# Mutating a nanobody against a DUF2202 protein

The target is a DUF2202 domain-containing protein from Hyphomicrobiales: MQHHIESSCGGNGRGGRRAQGCAGVTAPHDIASPLSPAALSAVIEALEDEYHARAFYRAILERFPGAKPFSHIVEAESRHAAALERVLAAYAVPVPSDRHAGSEEIRRSVPAALACACEIAAQAEIDNVSLYEDKLLPRVAGYQAIESVFSRLMQASRDRHLPAFQRCAARG

The starting binder is a nanobody: QLQLVESGGGLVQAGGSMRLSCAASGSISGKVMGWHRQAPGKQRELVAAIRSDLTNYDDSVKGRFTISRDNTKNTVYLQMNSLKVEDTAVYYCARQYGLFSSAAYWGQGTQVTVSS

Here is the predicted structure of the unmutated complex.
């Protein structure tokens, strides 16, 4: 039995073959090689993380309609997912479906207090920055276009999303 | 980083139950914690992960295993029921970057052996 439901954040504390040029994507820097297994794994992991974050933020907005910063950041998460999908398309990799869309488990996980939701989101953004720095960026070394996408997504988390969630959490 | 220390492993007969514990050296509140396992000759694989009340289970253990946490004790648990010989592995507590993401680091592991 799950006894520790953290509805109020009671736990405390504040996550083929070589491509011959890309149909449908201009200017990716992929003419040198196809995606290595490590680079492919990194893009898929990044995309899965964006899908999960988006689904979580949408679930929060169902409970707290119009709540900032979730209303603005969820739109950013959709743009981030689209950027990663375009990377996969440029390398002729099938884009996976968003398995988190509409998840009832995620809906049930939404805390009762908005400040708690913001604390969870803030920690998730911290963890997301660490994921890019520690694991994802090293795996895509030499893929200049992917490095650029990953860096922009990481910077959004670190410089825009995290401070917004921290301000939300502090307002209680 | 958090120090992670697993305990509770051992020998159990098939059909039995066992509870693993993972003591963390600091707060696990809001963080994703998980259990991974590695059977002899196989790759380490996710068993379960948790953030608050949201969980992610490998299909092979869904319905039999339950991950839980006690933030006041900085401890993560894995309750394993209806154990099968195929569950024999070293079980590792992990700090993960996200519920569906890579582990950042693991503890030293605890052996679980299920005999028929």
């Amino acid at each position: 039995m799950q006894h520790h439901i953290e509805s109020s954040c009671g736990g405390n504390g504040r996550g083929g073959r070589r491509a011959q040029g890309c149909a449908g994507v201009t200017a990716p820097h992929d003419i040198a090689s196809p995606l290595s297994p490590a680079a492919l794994s990194a893009v898929i992991e990044a995309l899965e993380d964006e899908y999960h974050a988006r689904a979580f933020y949408r679930a929060i907005l169902e409970r707290f309609p119009g709540a900032k910063p979730f209303s603005h950041i969820v739109e950013a998460e959709s743009r981030h997912a689209a950027a990663l999908e375009r990377v996969l398309a440029a390398y002729a990799v099938p884009v996976p479906s968003d398995r988190h869309a509409g998840s009832e488990e995620i809906r049930r996980s939404v805390p009762a207090a908005l400040a708690c939701a913001c604390e969870i989101a803030a920690q998730a953004e911290i963890d997301n920055v660490s994921l890019y720095e520690d694991k994802l960026l090293p795996r895509v070394a030499g893929y200049q276009a992917i490095e650029s996408v990953f860096s922009r997504l990481m910077q959004a988390s670190r410089d825009r999303h995290l401070p917004a969630f921290q301000r939300c959490a502090a307002r209680g | 980083q958090l120090q992670l220390v697993e305990s509770g492993g051992g020998l159990v007969q098939a059909g039995g139950s066992m509870r693993l514990s993972c003591a963390a050296s600091g707060s696990i509140s809001g963080k994703v914690m998980g259990w991974h396992r590695q059977a002899p000759g196989k790759q380490r694989e996710l068993v379960a992960a948790i953030r608050s009340d949201l969980t992610n289970y490998d299909d092979s253990v869904k319905g039999r295993f339950t991950i839980s946490r006690d933030n006041t004790k900085n401890t993560v648990y894995l309750q394993m029921n209806s154990l099968k010989v195929e569950d024999t592995a070293v079980y590792y507590c992990a700090r993960q970057y996200g519920l569906f993401s890579s582990a950042a680091y693991w503890g030293q592991g605890t052996q679980v052996t299920v005999s028929s």

The site is mostly helical and rich in acidic residues. The binder's third recognition loop, CDR3, lies against the target's Glu45 to His52, Arg99 and His100, and Asp127 to Lys135. CDR2 reaches target Glu105, Ile106 and Ser109, while CDR1 meets target Gln123. Numbering is sequential along each chain and follows no antibody scheme.

All structures and binding effects here are computed predictions, not laboratory measurements. Each mutant is built on the running best and compared with it.

1. Problem: What do Arg95Lys and Tyr97Phe do in CDR3? Solution: The mutant is predicted to bind far more weakly. Lys95 keeps the salt bridge to target Asp127, but Phe97 lacks the hydroxyl and loses tyrosine's hydrogen bond to target Asp134. The binder also shifts, and either mutation could be responsible.

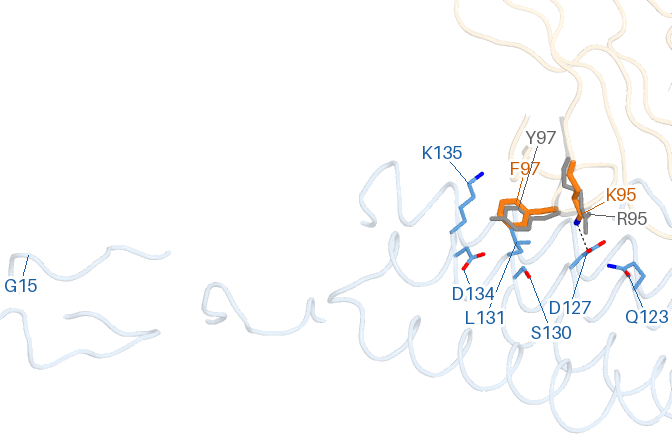
Tyr97Phe and Arg95Lys near target Asp127 and Asp134, with old side chains gray, new ones orange and target residues blue. Each close-up shows one of several predicted models, with close polar atoms joined by dashes; some don't hold up in repeat predictions, and the text doesn't count them.

2. Problem: How does Ser29Gly in CDR1 fare alongside Arg95Asn? Solution: This is a much poorer predicted binder. Position 29 has no stable target contact before or after, while the short, neutral Asn95 gives up the salt bridge to target Asp127. That loss is a plausible cause, though the binder also moves and its Lys31 leaves target Gln123.

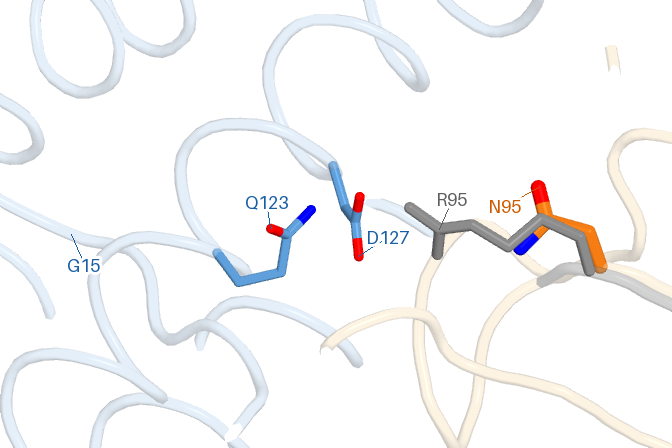
Arg95Asn beside target Gln123 and Asp127.

3. Problem: What follows from Ser102Tyr in CDR3? Solution: It is predicted to diminish binding sharply. Ser102 hydrogen-bonds to target Glu45 through both backbone and side chain, whereas the mutant cannot be placed reliably. An aromatic ring may be too bulky for such a close approach.

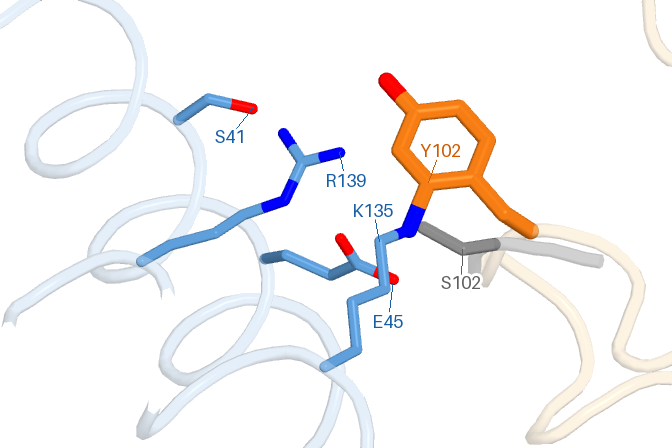
Ser102Tyr with target Glu45, Lys135 and Arg139.

4. Problem: Does Gly98Ser in CDR3 make a difference? Solution: The mutant is predicted to bind more weakly. Gly98 has no lasting contact, and serine only grazes target Asp49, but the binder shifts and its Ser102 loses the hydrogen bonds to target Glu45. Glycine may permit a loop shape that serine disfavors.

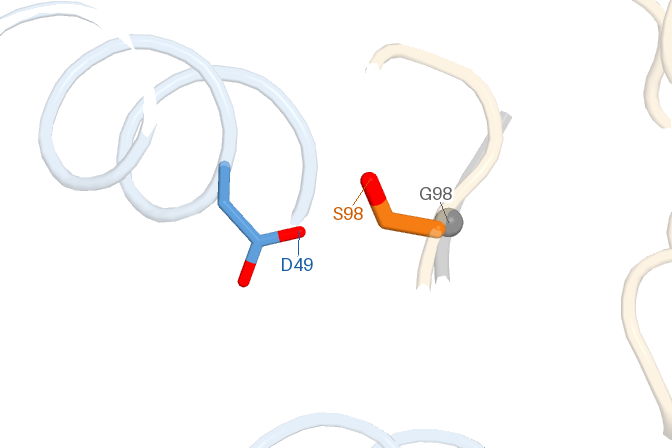
Gly98Ser next to target Asp49.

5. Problem: What about Ser101Thr, further along CDR3? Solution: Predicted binding is about the same, so the starting design remains the running best. The binder shifts, and a hydrogen bond to target Asp49 gives way to packing against target Glu45 and Asp49, apparently an even trade.

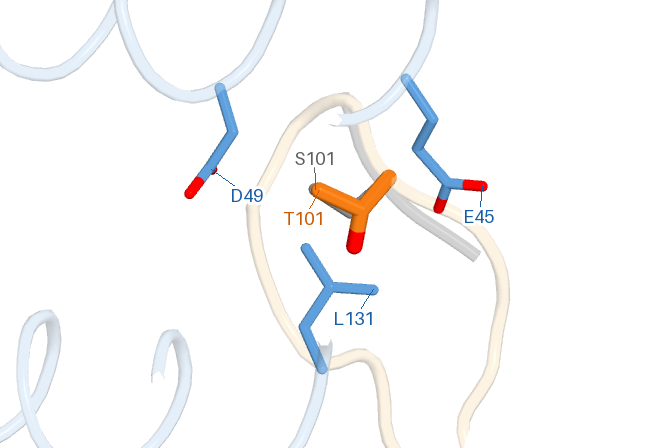
Ser101Thr among target Glu45, Asp49 and Leu131.

6. Problem: How do Arg95His and Ala103Tyr, at opposite ends of CDR3, affect the design? Solution: Together they make a far poorer predicted binder. Arg95 pairs with target Asp127 and Ala103 just brushes target Lys135, but the mutant has no dependable placement. Histidine, shorter and mostly uncharged, is probably a weak substitute for arginine, although the added tyrosine may also matter.

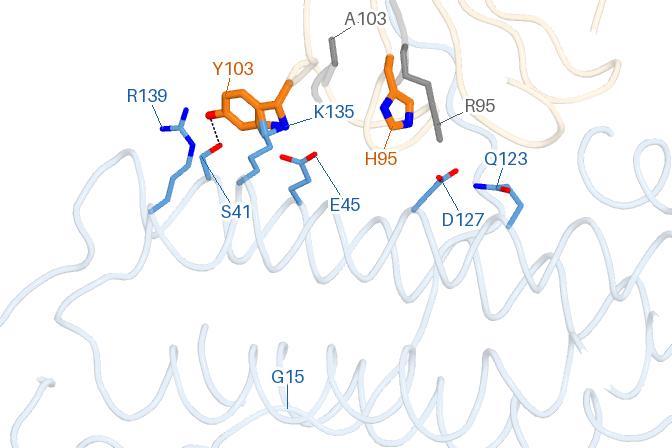
Ala103Tyr and Arg95His with target Glu45, Asp127 and Lys135.

7. Problem: What happens with Phe100Tyr and Ser101Val in CDR3? Solution: The pair is predicted to boost binding, and both mutations enter the running best. Tyr100 keeps phenylalanine's contacts with target Glu48, His52, Arg99 and His100. Val101 trades the hydrogen bond to target Asp49 for packing against Glu45, Asp49 and Leu131. That added nonpolar contact may explain the gain, which comes even though binder Arg51 loses its contact with target Ala124 and its salt bridge to Asp127.

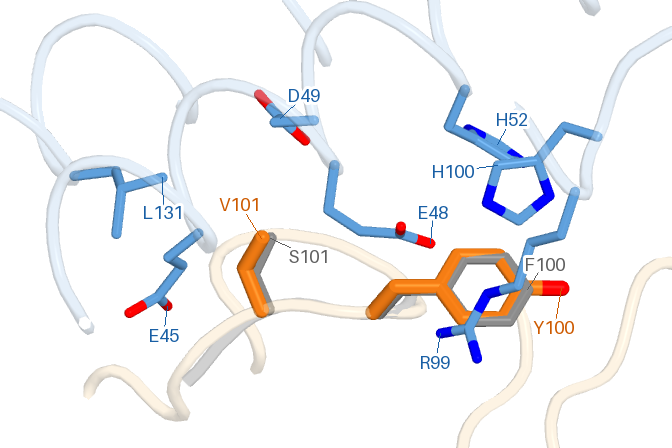
Phe100Tyr and Ser101Val with target Glu48, Asp49, His52 and Leu131.

8. Problem: What does Gly30Thr do in CDR1? Solution: This mutant is predicted to bind more tightly and becomes the running best. Glycine scarcely reaches target Gln123, whereas threonine rests against both Glu119 and Gln123, probably filling unused space.

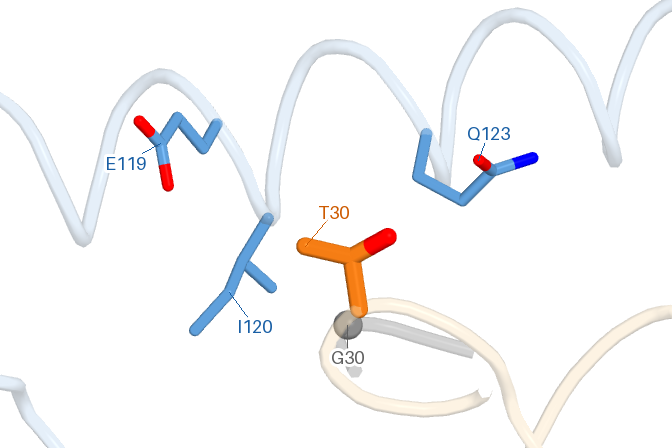
Gly30Thr beside target Glu119, Ile120 and Gln123.

9. Problem: How does CDR2 respond to Leu54Glu? Solution: The result is a much poorer predicted binder. Leucine lies against target Glu105, Ile106 and Ser109, and with glutamate no convincing complex emerges. In this version of the loop, replacing a nonpolar contact with a negative charge near target Glu105 may be costly.

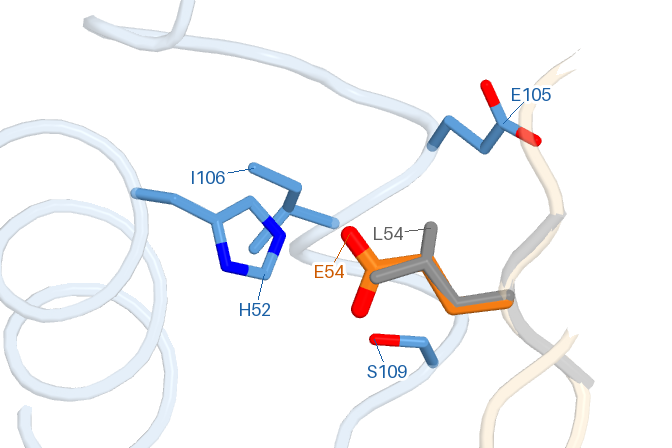
Leu54Glu overlaid on the earlier pose, near target His52, Glu105, Ile106 and Ser109.

10. Problem: What comes of Arg51Gly with Ser52Thr in CDR2? Solution: They are predicted to diminish binding greatly. In the running best, Arg51 leans on target Phe56 and Ile120, while Ser52 skims Ile120. The mutant's placement is uncertain. Removing arginine's long side chain could leave a gap, but threonine's effect cannot be separated.

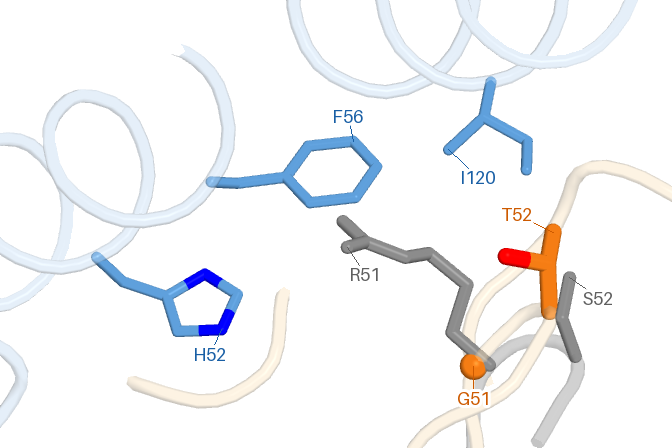
Arg51Gly and Ser52Thr overlaid on the earlier pose, with target His52, Phe56 and Ile120.

11. Problem: What if all three loops change, through Lys31Val, Arg51Leu, Leu54Val and Leu99Phe? Solution: The mutant is predicted to bind far more weakly. Val31 still meets target Gln123, and Phe99 makes fuller contact with target His52. However, Leu51 loses target Phe56, Val54 loses target Ser109, and binder Tyr97, Tyr100 and Val101 each shed some packing. These scattered losses may add up.

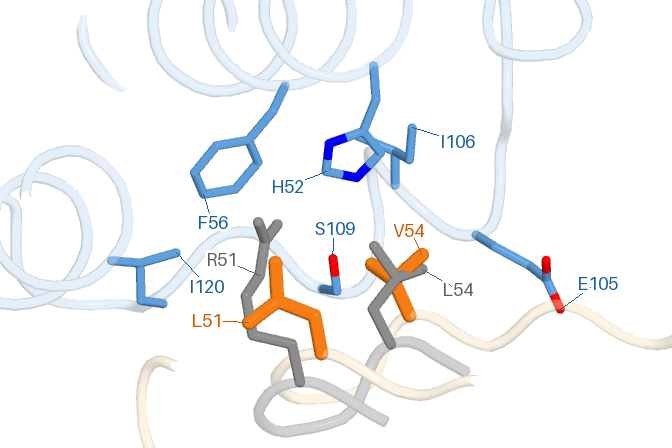
Leu54Val and Arg51Leu with target Phe56, Ile106, Ser109 and Ile120.

12. Problem: How does CDR2 fare with Ser52Phe, Asp53His, Leu54Glu and Thr55Lys? Solution: This is a better predicted binder, and all four mutations carry forward. Where serine hardly reaches the target, Phe52 nestles against its nonpolar Pro111, Cys116 and Ile120. His53 gains contact with target Ser109, and Lys55 turns a glancing touch on target Glu105 into a backbone hydrogen bond. Glu54 leaves target Glu105 and Ile106 and hydrogen-bonds to target His52, which binder Leu99 now also presses against. No single mutation earns the credit, but the contrast with mutant 9 suggests that glutamate's effect depends on its neighbors.

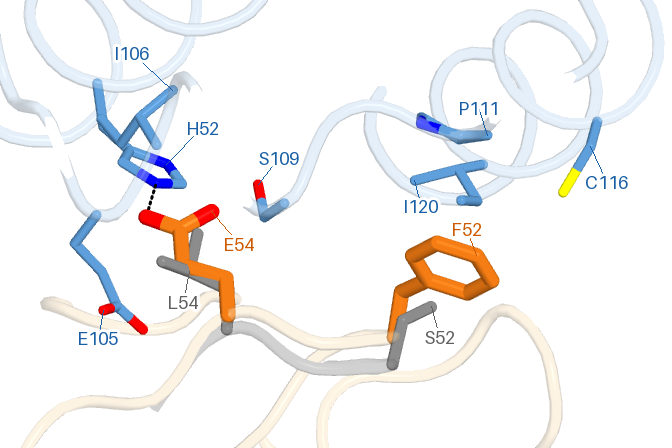
Leu54Glu and Ser52Phe with target His52, Pro111, Cys116 and Ile120.

13. Problem: What is the effect of Thr30Asp in CDR1 with Arg95Asn in CDR3? Solution: The combination is predicted to diminish binding steeply. Position 30 loses its packing against target Glu119, Ile120 and Gln123, position 95 loses its salt bridge to target Asp127, and the binder shifts. Both mutations make the binder more negative, which probably suits this acidic surface badly.

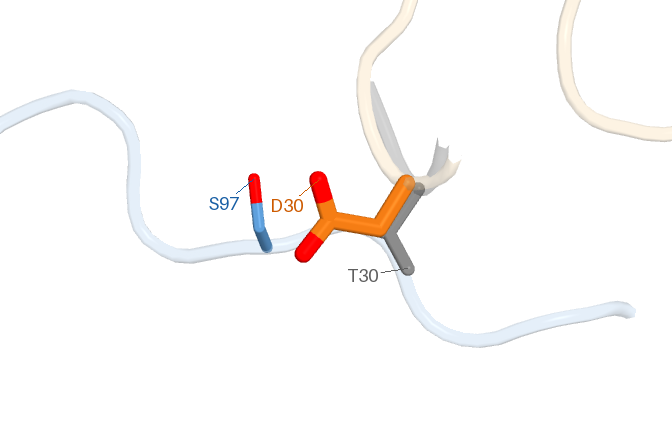
Thr30Asp with target Ser97, the old binder overlaid on the new pose.

14. Problem: Where do Thr30Asn and Tyr97Arg lead? Solution: They give a far poorer predicted binder, with no trustworthy arrangement on the target. Thr30 normally sits against target Glu119, Ile120 and Gln123, and Tyr97 covers target Ser130, Leu131, Asp134 and Lys135. Flexible arginine may not replace that broad ring, though asparagine could contribute too.

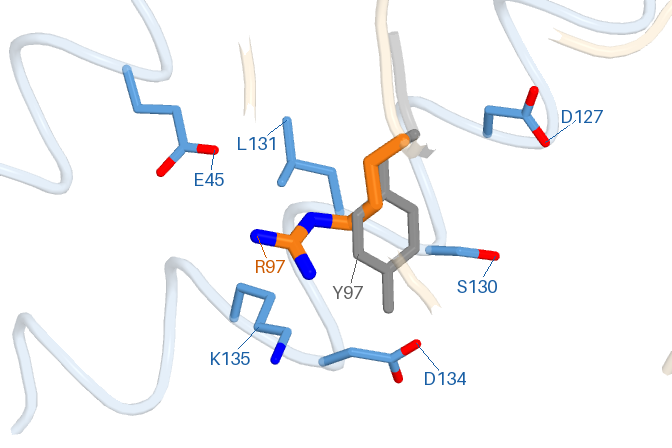
Tyr97Arg overlaid on the earlier pose, near target Ser130, Leu131, Asp134 and Lys135.

15. Problem: What do Glu54Leu and Lys55His in CDR2 do alongside Tyr97Met and Ser102Met in CDR3? Solution: The mutant is predicted to bind much more weakly. The replaced residues hydrogen-bond to target His52, Glu105, Asp134 and Glu45, respectively. Leucine and methionine lack comparable polar groups, but without a reliable complex the cause stays unresolved.

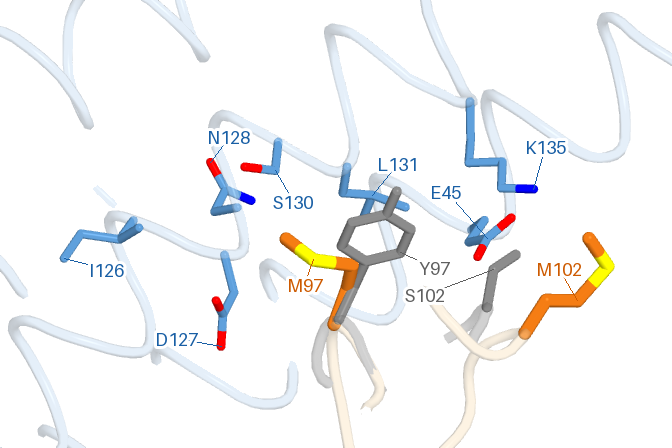
Tyr97Met and Ser102Met overlaid on the earlier pose, with target Glu45, Leu131 and Lys135.

16. Problem: How do Thr30Ser in CDR1 and Tyr100Phe in CDR3 compare? Solution: Predicted binding is essentially unchanged, and neither mutation is kept. Ser30 loses target Glu119 but retains Ile120 and Gln123. Phe100 meets the same residues as tyrosine, suggesting that the ring matters more than its hydroxyl.

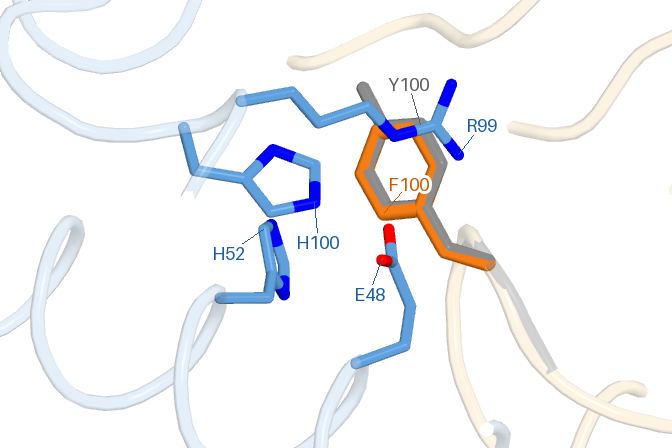
Tyr100Phe among target Glu48, His52, Arg99 and His100.

17. Problem: What results from Arg95Ala and Val101Ile in CDR3? Solution: This is a much poorer predicted binder, and its position on the target is unclear. Alanine cannot reproduce arginine's salt bridge to target Asp127. Isoleucine might also crowd the space valine occupies beside target Glu45, Asp49 and Leu131.

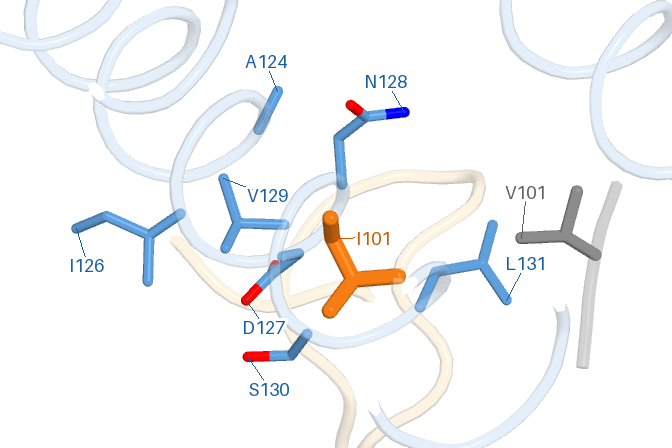
Val101Ile overlaid on the earlier pose, with target Asp127, Asn128 and Leu131.

The overall best is mutant 12, a far better predicted binder than the start, with a confidently modelled interface. It carries Gly30Thr, Ser52Phe, Asp53His, Leu54Glu, Thr55Lys, Phe100Tyr and Ser101Val.

Its sequence is: QLQLVESGGGLVQAGGSMRLSCAASGSISTKVMGWHRQAPGKQRELVAAIRFHEKNYDDSVKGRFTISRDNTKNTVYLQMNSLKVEDTAVYYCARQYGLYVSAAYWGQGTQVTVSS

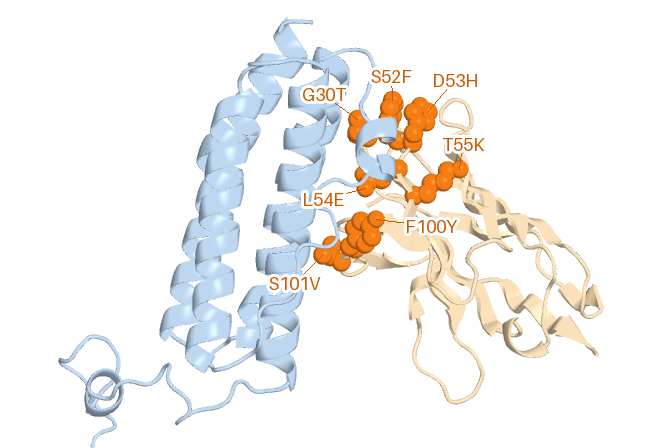
The final complex, with the target pale blue, the binder pale orange and side chains that differ from the start as orange spheres.

Against this target, the predictions favor a CDR3 that combines polar anchors with close packing. Binder Arg95 pairs with target Asp127, and binder Tyr97 offers a ring and a hydrogen bond around target Asp134. Every mutant altering either fares far worse, although neither is changed alone. The loop also does well with glycine at 98, either tyrosine or phenylalanine at 100, compact valine at 101 beside target Leu131, and small, hydrogen-bonding serine at 102 beside target Glu45.

In the other loops, the predictions favor threonine or serine at binder position 30 against target Gln123, and the long Arg51 against target Phe56 and Ile120. Binder Phe52, His53, Glu54 and Lys55 are best treated as a set, covering the target's Pro111, Cys116 and Ile120 patch while hydrogen-bonding to its His52 and Glu105. The changes to avoid are a bulky residue at 102, serine at 98, glutamate at 54 without its accompanying mutations, and combinations that replace Arg51, Arg95 or Tyr97.